Engineer: The target is a nitroreductase family deazaflavin-dependent oxidoreductase: MSKTITQNATPPTPIIDSPTDWVRKHINTYVATDGADGHNYKGVMSMLLTTQGRKTGAWNRSALFYGSDGDDVILIASNGGAPKHPLWYENLVQNAQVWVQVGSDKYWATAIVTDPQDPLSQHSRLWALMCEVWPAYNEYQVTADAVGRVIPLVILRRN

The starting antibody Fv, numbered sequentially along each chain, is: VH: QVQLQQSGPRLVRPSQTLSLTCAISGDSSDSGFKTVSWIRQSPSRGLEWLGRTMYYETWRNDYAVSVKSRITVNPDTSRNQFTLQLNSVTPEDTALYYCAREEIFFEFFPTAFGYWGQGTLVTVSS VL: QSALTQPASVSGSPGQSITISCTGTSSDVRLYKFVSWYQQHPDKAPKVLLYEADQRESGVSSRFSGSKSGNTASLTISGLQAEDQADYHCSSNLGIFKVVFGGGTKLTVL

This is the structural model for those sequences.
Amino acid sequence: MSKTITQNATPPTPIIDSPTDWVRKHINTYVATDGADGHNYKGVMSMLLTTQGRKTGAWNRSALFYGSDGDDVILIASNGGAPKHPLWYENLVQNAQVWVQVGSDKYWATAIVTDPQDPLSQHSRLWALMCEVWPAYNEYQVTADAVGRVIPLVILRRN
Amino acid sequence: QVQLQQSGPRLVRPSQTLSLTCAISGDSSDSGFKTVSWIRQSPSRGLEWLGRTMYYETWRNDYAVSVKSRITVNPDTSRNQFTLQLNSVTPEDTALYYCAREEIFFEFFPTAFGYWGQGTLVTVSS
Amino acid sequence: QSALTQPASVSGSPGQSITISCTGTSSDVRLYKFVSWYQQHPDKAPKVLLYEADQRESGVSSRFSGSKSGNTASLTISGLQAEDQADYHCSSNLGIFKVVFGGGTKLTVL
Repeated sequence: MSKTITQNATPPTPIIDSPTDWVRKHINTYVATDGADGHNYKGVMSMLLTTQGRKTGAWNRSALFYGSDGDDVILIASNGGAPKHPLWYENLVQNAQVWVQVGSDKYWATAIVTDPQDPLSQHSRLWALMCEVWPAYNEYQVTADAVGRVIPLVILRRN
Repeated sequence: QVQLQQSGPRLVRPSQTLSLTCAISGDSSDSGFKTVSWIRQSPSRGLEWLGRTMYYETWRNDYAVSVKSRITVNPDTSRNQFTLQLNSVTPEDTALYYCAREEIFFEFFPTAFGYWGQGTLVTVSS
Repeated sequence: QSALTQPASVSGSPGQSITISCTGTSSDVRLYKFVSWYQQHPDKAPKVLLYEADQRESGVSSRFSGSKSGNTASLTISGLQAEDQADYHCSSNLGIFKVVFGGGTKLTVL
């Protein structure tokens, strides 16, 4: 009987964790405990997202709040409403194949960016879902509006 | 072990700029140099948060509406210092000024001020 | 006028319990998760006691506890001691980025 080896279980290597000390410590604990410590972050659910650097080719891991829509993971690229998108978002626009960890669940996913201008894109519904997860996203968008940035919403779909 | 040490003048004339400095020591963590708020206290107003500068992937400043047109908070990471500038002061700006530090978490999750400077009493008078 | 209302003063005797309230005056105040409590002795900087409404800072006595219900957070000090005589401040947020403080409460231990 032959075994089929799926690429979904093979993470990218090497992975570079955040240079920010407190973020790196959170990621280290999350990885070391297979999500048991860190998945629930102060009552808000968090995940680890690994994206490929668009300039370096290196795989960079970040920690983010997330929402669930069925089996899909939902992210908002808020960067607190800052003028520029977060680097992890810019990375996944160039390479939509990302490595995901949600608790103990680890897999490759395809990133899909919604279009806030398209009524068929699910953007409004998923934005409302994310505001139940973390209510500040509307405030981040108000801040971003002042500098002309529309905050992206990203769907991560398991491959 | 983290200590916030304040410096700056104790007397400022009306219409001038109040400038205070907060130096951070005893913190071996990069996160310890990444955020400072300024808070003042007076008998008539109690504690009043004025503003913050913080670093999370980029620098961000937030200011209280009451002072937004007159305030700047700036980092000087090469000296592990943060400055407050408050322009066009009046006697109503007389207060005990504190710098204080909070931790930075995901999506700017609000935290408490765990570390405070010693306070600087600033009098605005001719 | 502060967006957070505290009683101006409270008093109690050694060994008693007292409660200090902190009530939001606006729906923009995020009382559920973001309330912090500070103790301030005369001529000293404030010292954090509680964060996230009910979480004690490291090294703070279990005599200090917090709770929240609706738009009101409460600080309870049990087993009052003379050194608990101080000013007590609550804080929360106006939205996510702006911080607001209550007017403060003077605790007298009789």

Analyst: All structures and binding outcomes here are computed predictions, not laboratory measurements.

Engineer: Is binding impaired by heavy Y56L/F108M?

Analyst: Yes, it is predicted to be severely impaired. In the starting design, heavy Tyr56 in CDR-H2 grazes target Asn79, while heavy Phe108 in CDR-H3 rests against target Asn79 and Gly80. With both rings replaced, the antibody cannot be placed reliably, so the new contacts are unknown and neither edit can be singled out. The starting design remains the current lead.

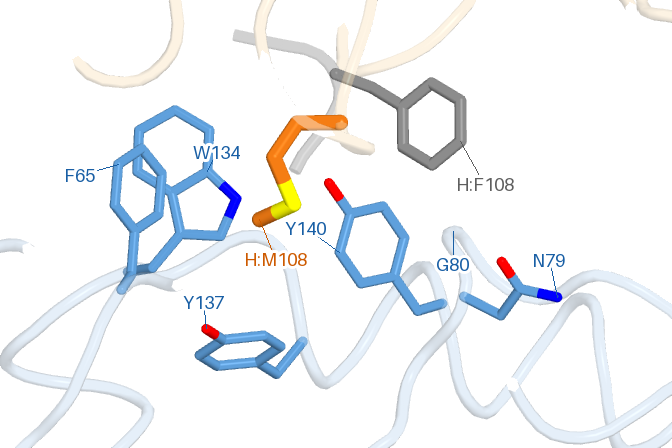
Heavy F108M is shown with the old side chain gray, the new one orange and target residues, including Asn79 and Gly80, blue. Throughout, dashed lines are the polar contacts of just the one model drawn; the discussion ignores those that don't recur across predictions.

Engineer: Is the antibody a worse binder than the current lead after heavy F106L?

Analyst: No, it is predicted to bind better. Heavy Phe106 in CDR-H3 sits among target Trp22, His26, Tyr41, Ala63 and Phe65, and leucine keeps all but Tyr41. Heavy Arg60 gains a hydrogen bond to the target's Asn79 backbone, while target Trp22 loses its hydrogen bond with heavy Ile104 and its packing with heavy Phe105. A smaller hydrophobic side chain may fit this aromatic pocket more comfortably. This design becomes the current lead.

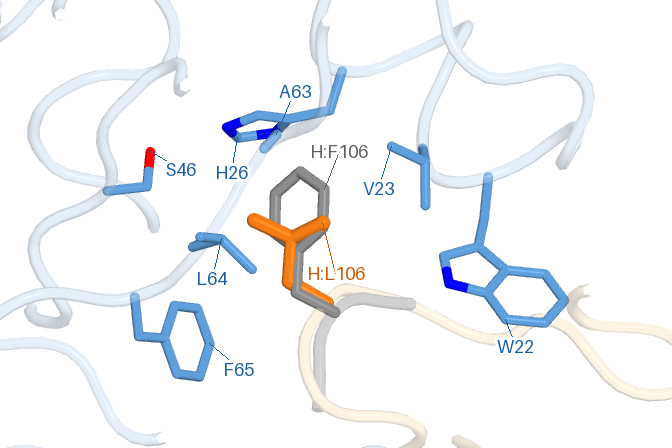
Heavy F106L is shown among target Trp22, His26, Ala63 and Phe65.

Engineer: Predict the consequence of heavy Y55W/R60S for target engagement.

Analyst: Probably weaker engagement. In CDR-H2, heavy Tyr55 only brushes target Thr20 and Trp22, and tryptophan merely brushes Trp22. Heavy Arg60 hydrogen-bonds to target Asn79, including its backbone, whereas serine makes no lasting contact. Serine may be too short to reach, though the paired edits leave the cause uncertain. Neither is kept.

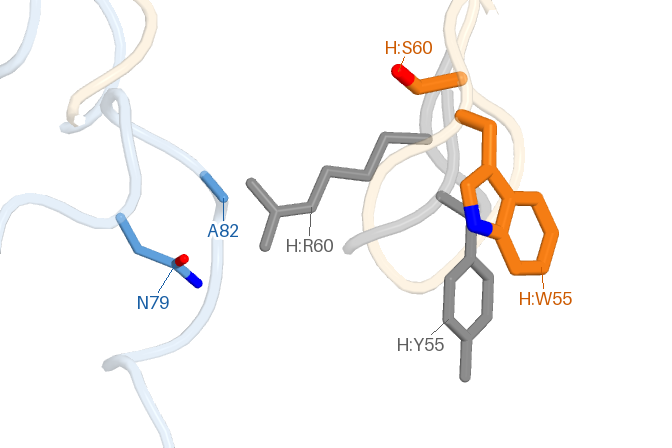
Heavy Y55W/R60S is shown with target Asn79 and Ala82.

Engineer: How would binding shift if the antibody took on heavy T35Y/E107T?

Analyst: It would likely weaken sharply. Heavy Glu107 in CDR-H3 lies against target Phe65, Trp134 and Tyr137, and hydrogen-bonds to target Ser78, Tyr137 and, through its own backbone, Tyr140. Threonine retains only a faint touch on Phe65. In CDR-H1, heavy Tyr35 reaches target Trp22, where Thr35 has no stable contact, but losing the glutamate's network plausibly outweighs that gain. The current lead stands.

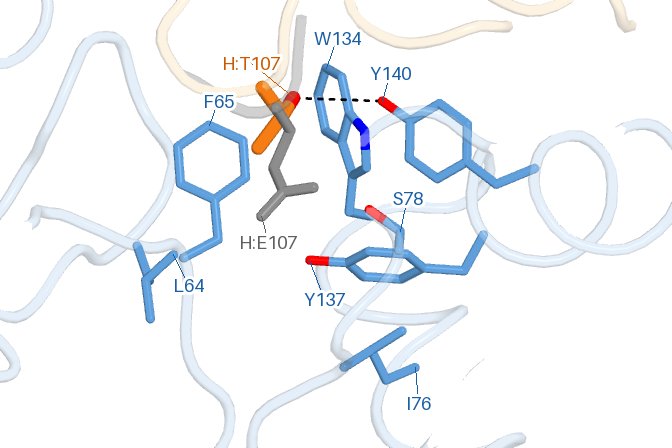
Heavy E107T is shown with target Phe65, Ser78, Trp134, Tyr137 and Tyr140.

Engineer: Does heavy Y56V/L106V make the antibody a weaker binder?

Analyst: Yes, much weaker in the prediction. Heavy Tyr56 now rests on target Thr20 and Trp22, and valine loses both. Heavy Val106 contacts target Ala63 and Leu64 but gives up leucine's contacts with Trp22, His26 and Phe65. The antibody shifts, and heavy Glu57 leaves target Leu87 for Asn79. Valine may be too short at either site or both. The edits are dropped.

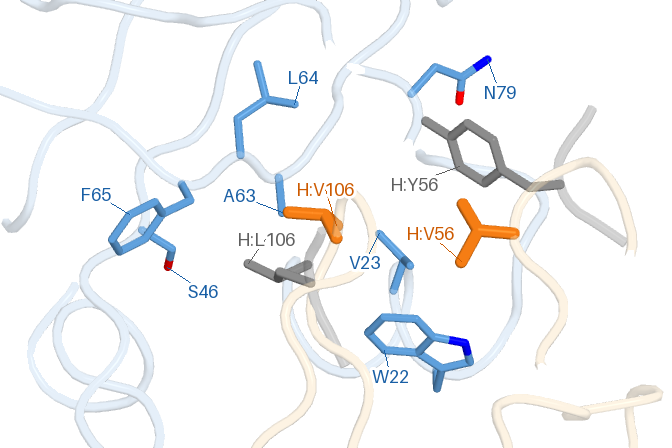
Heavy Y56V/L106V is shown with target Trp22, Ala63, Leu64, Phe65 and Asn79.

Engineer: Is the light V99L design a poorer binder than the current lead?

Analyst: No, it is modelled as roughly equivalent. Neither valine nor leucine at this CDR-L3 position steadily contacts the target. Light Ile96 loses its hydrogen bond to target Glu139 and its packing on Tyr140, and light Phe97 leaves target Gly80, apparently at little cost. The edit is not carried forward.

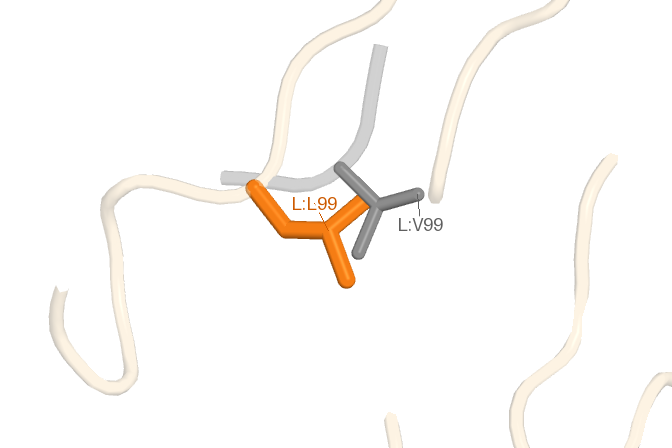
Light V99L is shown with no target residue close enough to draw.

Engineer: Is binding impaired by heavy F108M/light I96V?

Analyst: Yes, the prediction has it impaired. Heavy Met108 keeps phenylalanine's contact with target Gly80 but loses Asn79. In CDR-L3, light Val96 keeps target Tyr140 and trades isoleucine's backbone hydrogen bond to Glu139 for packing against Ala136 and Glu139. Heavy Arg60 also loses its bond to the target's Asn79 backbone. A looser fit around Asn79 may contribute, but the edits are not separated. Neither is kept.

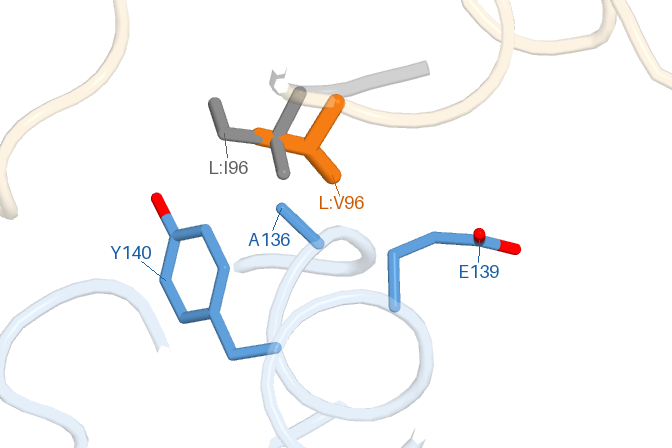
Light I96V is shown beside target Ala136, Glu139 and Tyr140.

Engineer: Is the antibody a worse binder than the current lead after heavy Y55R/I104T?

Analyst: Yes, it is expected to bind far worse. Heavy Arg55, like the tyrosine, hardly reaches the target. Heavy Ile104 in CDR-H3 leans on target Trp22, and the smaller, more polar threonine lets go. Heavy Tyr56 also loses target Thr20, and heavy Glu57 loses target Leu87. The tryptophan may need a hydrophobic partner, although the new charge at heavy 55 could matter too. The current lead stays.

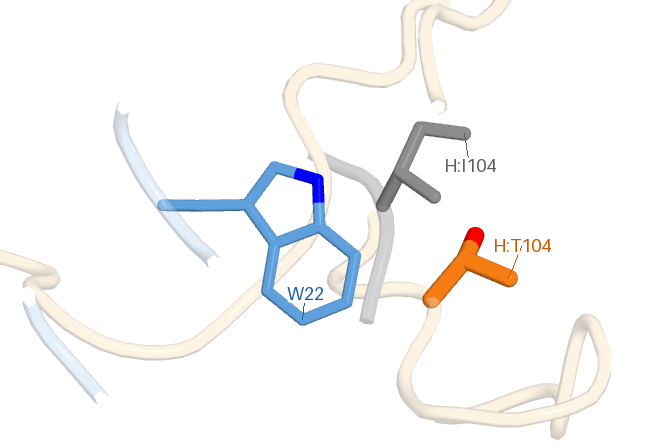
Heavy I104T is shown with target Trp22.

Engineer: Predict the consequence of heavy F108L for target engagement.

Analyst: Probably weaker engagement. Like methionine, leucine keeps target Gly80 and loses Asn79. Elsewhere, heavy Glu107 comes off target Trp134, and light Glu52 loses its salt bridge with target Lys42. This single edit isolates the position and suggests that a flat ring covers the target's Asn79 and Gly80 loop better than an aliphatic chain does. Heavy Phe108 stays.

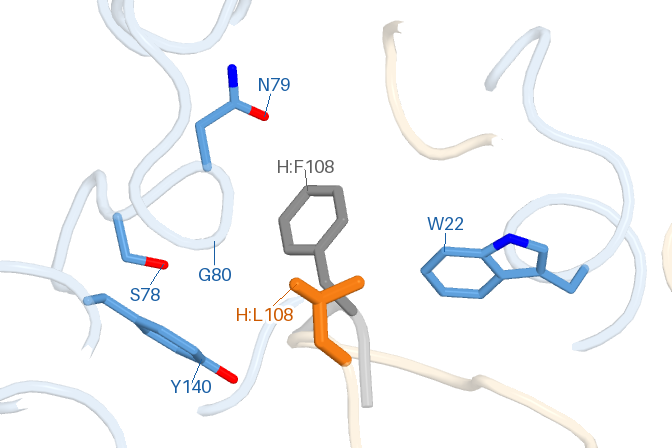
Heavy F108L is shown with target Trp22, Asn79 and Gly80.

Engineer: How would binding shift with heavy Y55F?

Analyst: It would probably not shift. Removing the hydroxyl turns glancing contacts with target Thr20 and Trp22 into no consistent contact. Heavy Glu57 also loses its hydrogen bond to the target's Leu87 backbone, so neither the hydroxyl nor that bond seems essential. The current lead is unchanged.

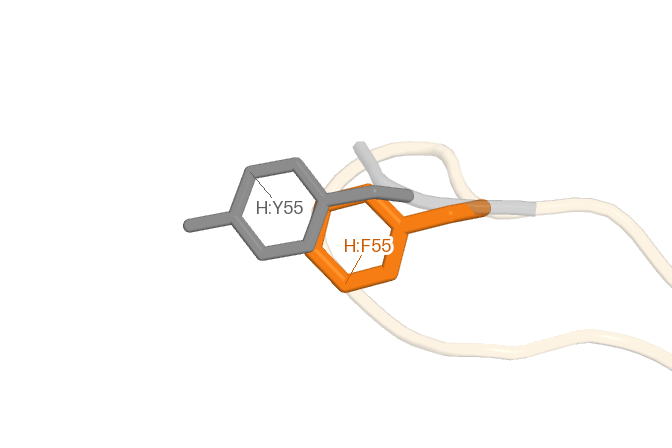
Heavy Y55F is shown with no target residue near enough to include.

Engineer: Does heavy G32E/T111L make the antibody a weaker binder?

Analyst: No, it is predicted to be a stronger one. Heavy Glu32 in CDR-H1 only skims target Asp21, as glycine does. Heavy Leu111 in CDR-H3 just reaches target Lys42, where threonine has no regular contact. These marginal contacts do not explain the gain, and neither edit can take the credit alone. Both join heavy F106L in the current lead.

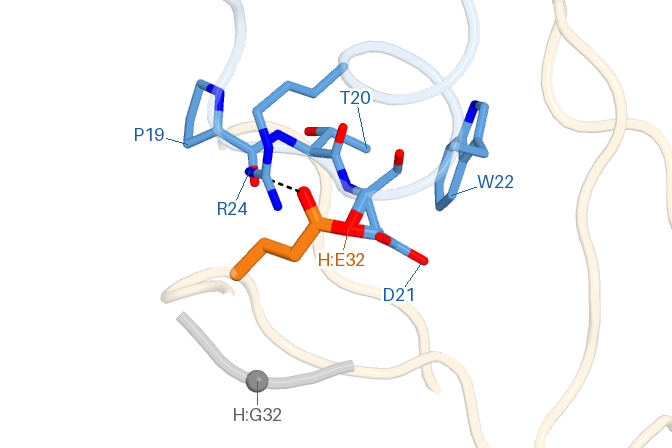
Heavy G32E is shown near target Thr20, Asp21 and Trp22, with the old binder laid onto the new pose.

Engineer: Is the heavy D30W/light E52Q design a poorer binder than the current lead?

Analyst: Yes, it is modelled as poorer. Neither aspartate nor tryptophan at heavy 30 in CDR-H1 holds a target contact. Light Glu52 in CDR-L2 lies against target Lys42 and forms a salt bridge with it, while neutral glutamine bonds to that lysine's backbone instead. The antibody repositions, gaining a salt bridge from light Arg30 to target Glu132 but losing CDR-H2 contacts with target Thr20, Pro86 and Leu87. The original charge pair may help orient it, though the tryptophan could also contribute. Both edits are dropped.

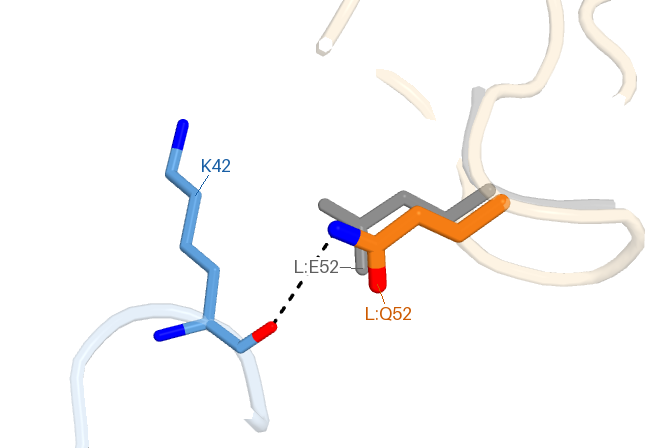
Light E52Q is shown with target Lys42, with the old binder laid onto the new pose.

Engineer: Is binding impaired by heavy R101H/light R30S?

Analyst: No, it is predicted to be preserved. Heavy Arg101 in CDR-H3 forms a salt bridge with target Asp21, which histidine only brushes. In CDR-L1, light Ser30 loses arginine's slight touch on target Glu139. Heavy Tyr55 gains packing on target Pro19, so the bridge may be either dispensable or compensated for. The current lead stands.

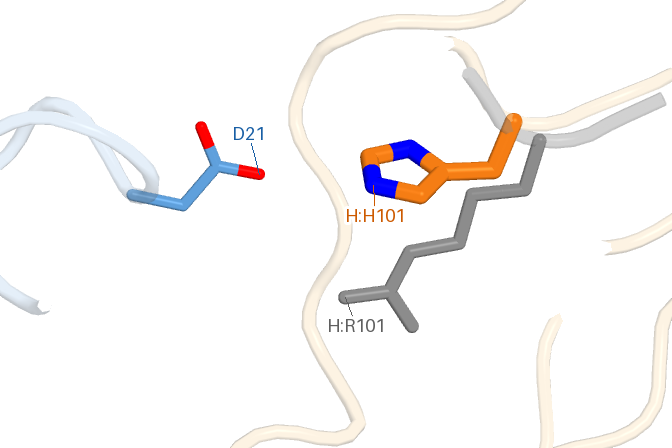
Heavy R101H is shown beside target Asp21.

Engineer: Is the antibody a worse binder than the current lead after heavy L106P?

Analyst: Yes, it is expected to bind far worse. Heavy Leu106 now contacts target Val23, His26, Tyr41, Ala63 and Phe65. Proline keeps Val23 and Ala63 and adds Trp22, but loses the rest. The antibody moves, and neighbouring heavy Glu107 and Phe108 lose target Trp134 and Trp22, respectively. Proline probably underfills the pocket, and its constrained backbone may distort the loop. Leucine stays.

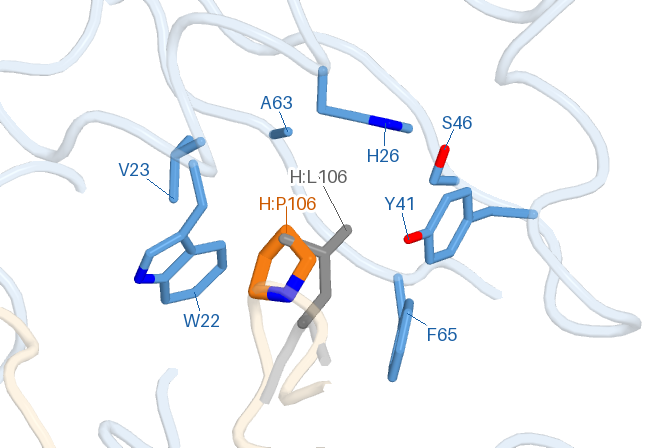
Heavy L106P is shown among target Val23, His26, Tyr41, Ala63 and Phe65.

Engineer: Predict the consequence of heavy T35L/F108G for target engagement.

Analyst: Probably much weaker engagement. Heavy Leu35 loses threonine's faint contact with target Trp22. Glycine at heavy 108 removes the ring's packing against target Trp22, Asn79 and Gly80, and heavy Glu107 loses target Trp134 and its backbone bond to Tyr140. An empty space and a more flexible loop would fit the other results at heavy 108, although heavy T35L may share the blame. Neither edit is kept.

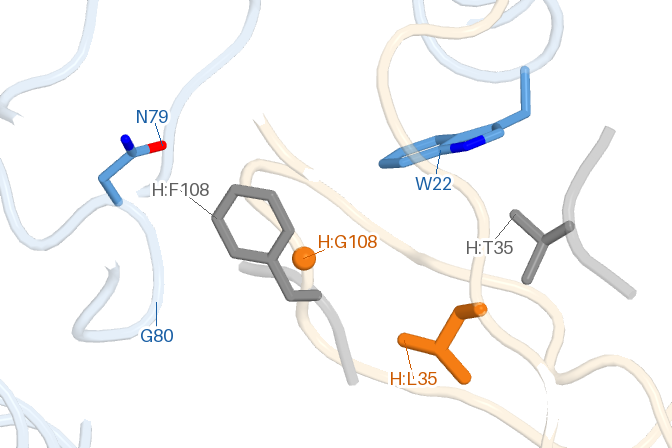
Heavy T35L/F108G is shown with target Trp22, Asn79 and Gly80.

Engineer: Which design is best overall?

Analyst: The one carrying heavy G32E/F106L/T111L, which has a confidently modelled interface and is predicted to bind far better than the start: VH: QVQLQQSGPRLVRPSQTLSLTCAISGDSSDSEFKTVSWIRQSPSRGLEWLGRTMYYETWRNDYAVSVKSRITVNPDTSRNQFTLQLNSVTPEDTALYYCAREEIFLEFFPLAFGYWGQGTLVTVSS VL: QSALTQPASVSGSPGQSITISCTGTSSDVRLYKFVSWYQQHPDKAPKVLLYEADQRESGVSSRFSGSKSGNTASLTISGLQAEDQADYHCSSNLGIFKVVFGGGTKLTVL

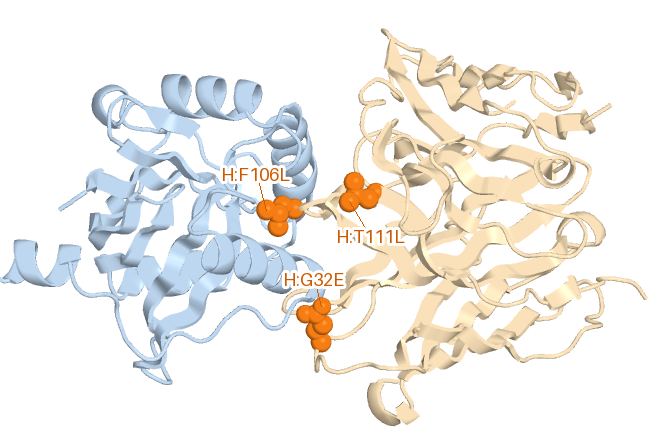
The whole final complex is shown with the target pale blue, the binder pale orange and the side chains of heavy G32E/F106L/T111L as orange spheres.

Engineer: What does this target want from a binder?

Analyst: The predictions favor an interface centred on CDR-H3. Leucine is the best tested fit at heavy 106, in the pocket around target His26, Ala63 and Phe65, and phenylalanine is best at heavy 108, over target Asn79 and Gly80. Single edits support both. Paired edits suggest keeping heavy Glu107 for hydrogen bonds to target Ser78 and Tyr137, hydrophobic heavy Ile104 and aromatic heavy Tyr56 against target Trp22, the long heavy Arg60 at target Asn79, and acidic light Glu52 opposite target Lys42. Heavy Glu32 and Leu111 are favored as a pair, for unclear reasons.

The predictions tolerate conservative changes at heavy 55 and light 99, and even an edit pair that removes the salt bridge to target Asp21. They disfavor proline at heavy 106, removing the ring at heavy 108, and designs that put short side chains such as valine or threonine at heavy 104, 106 or 107.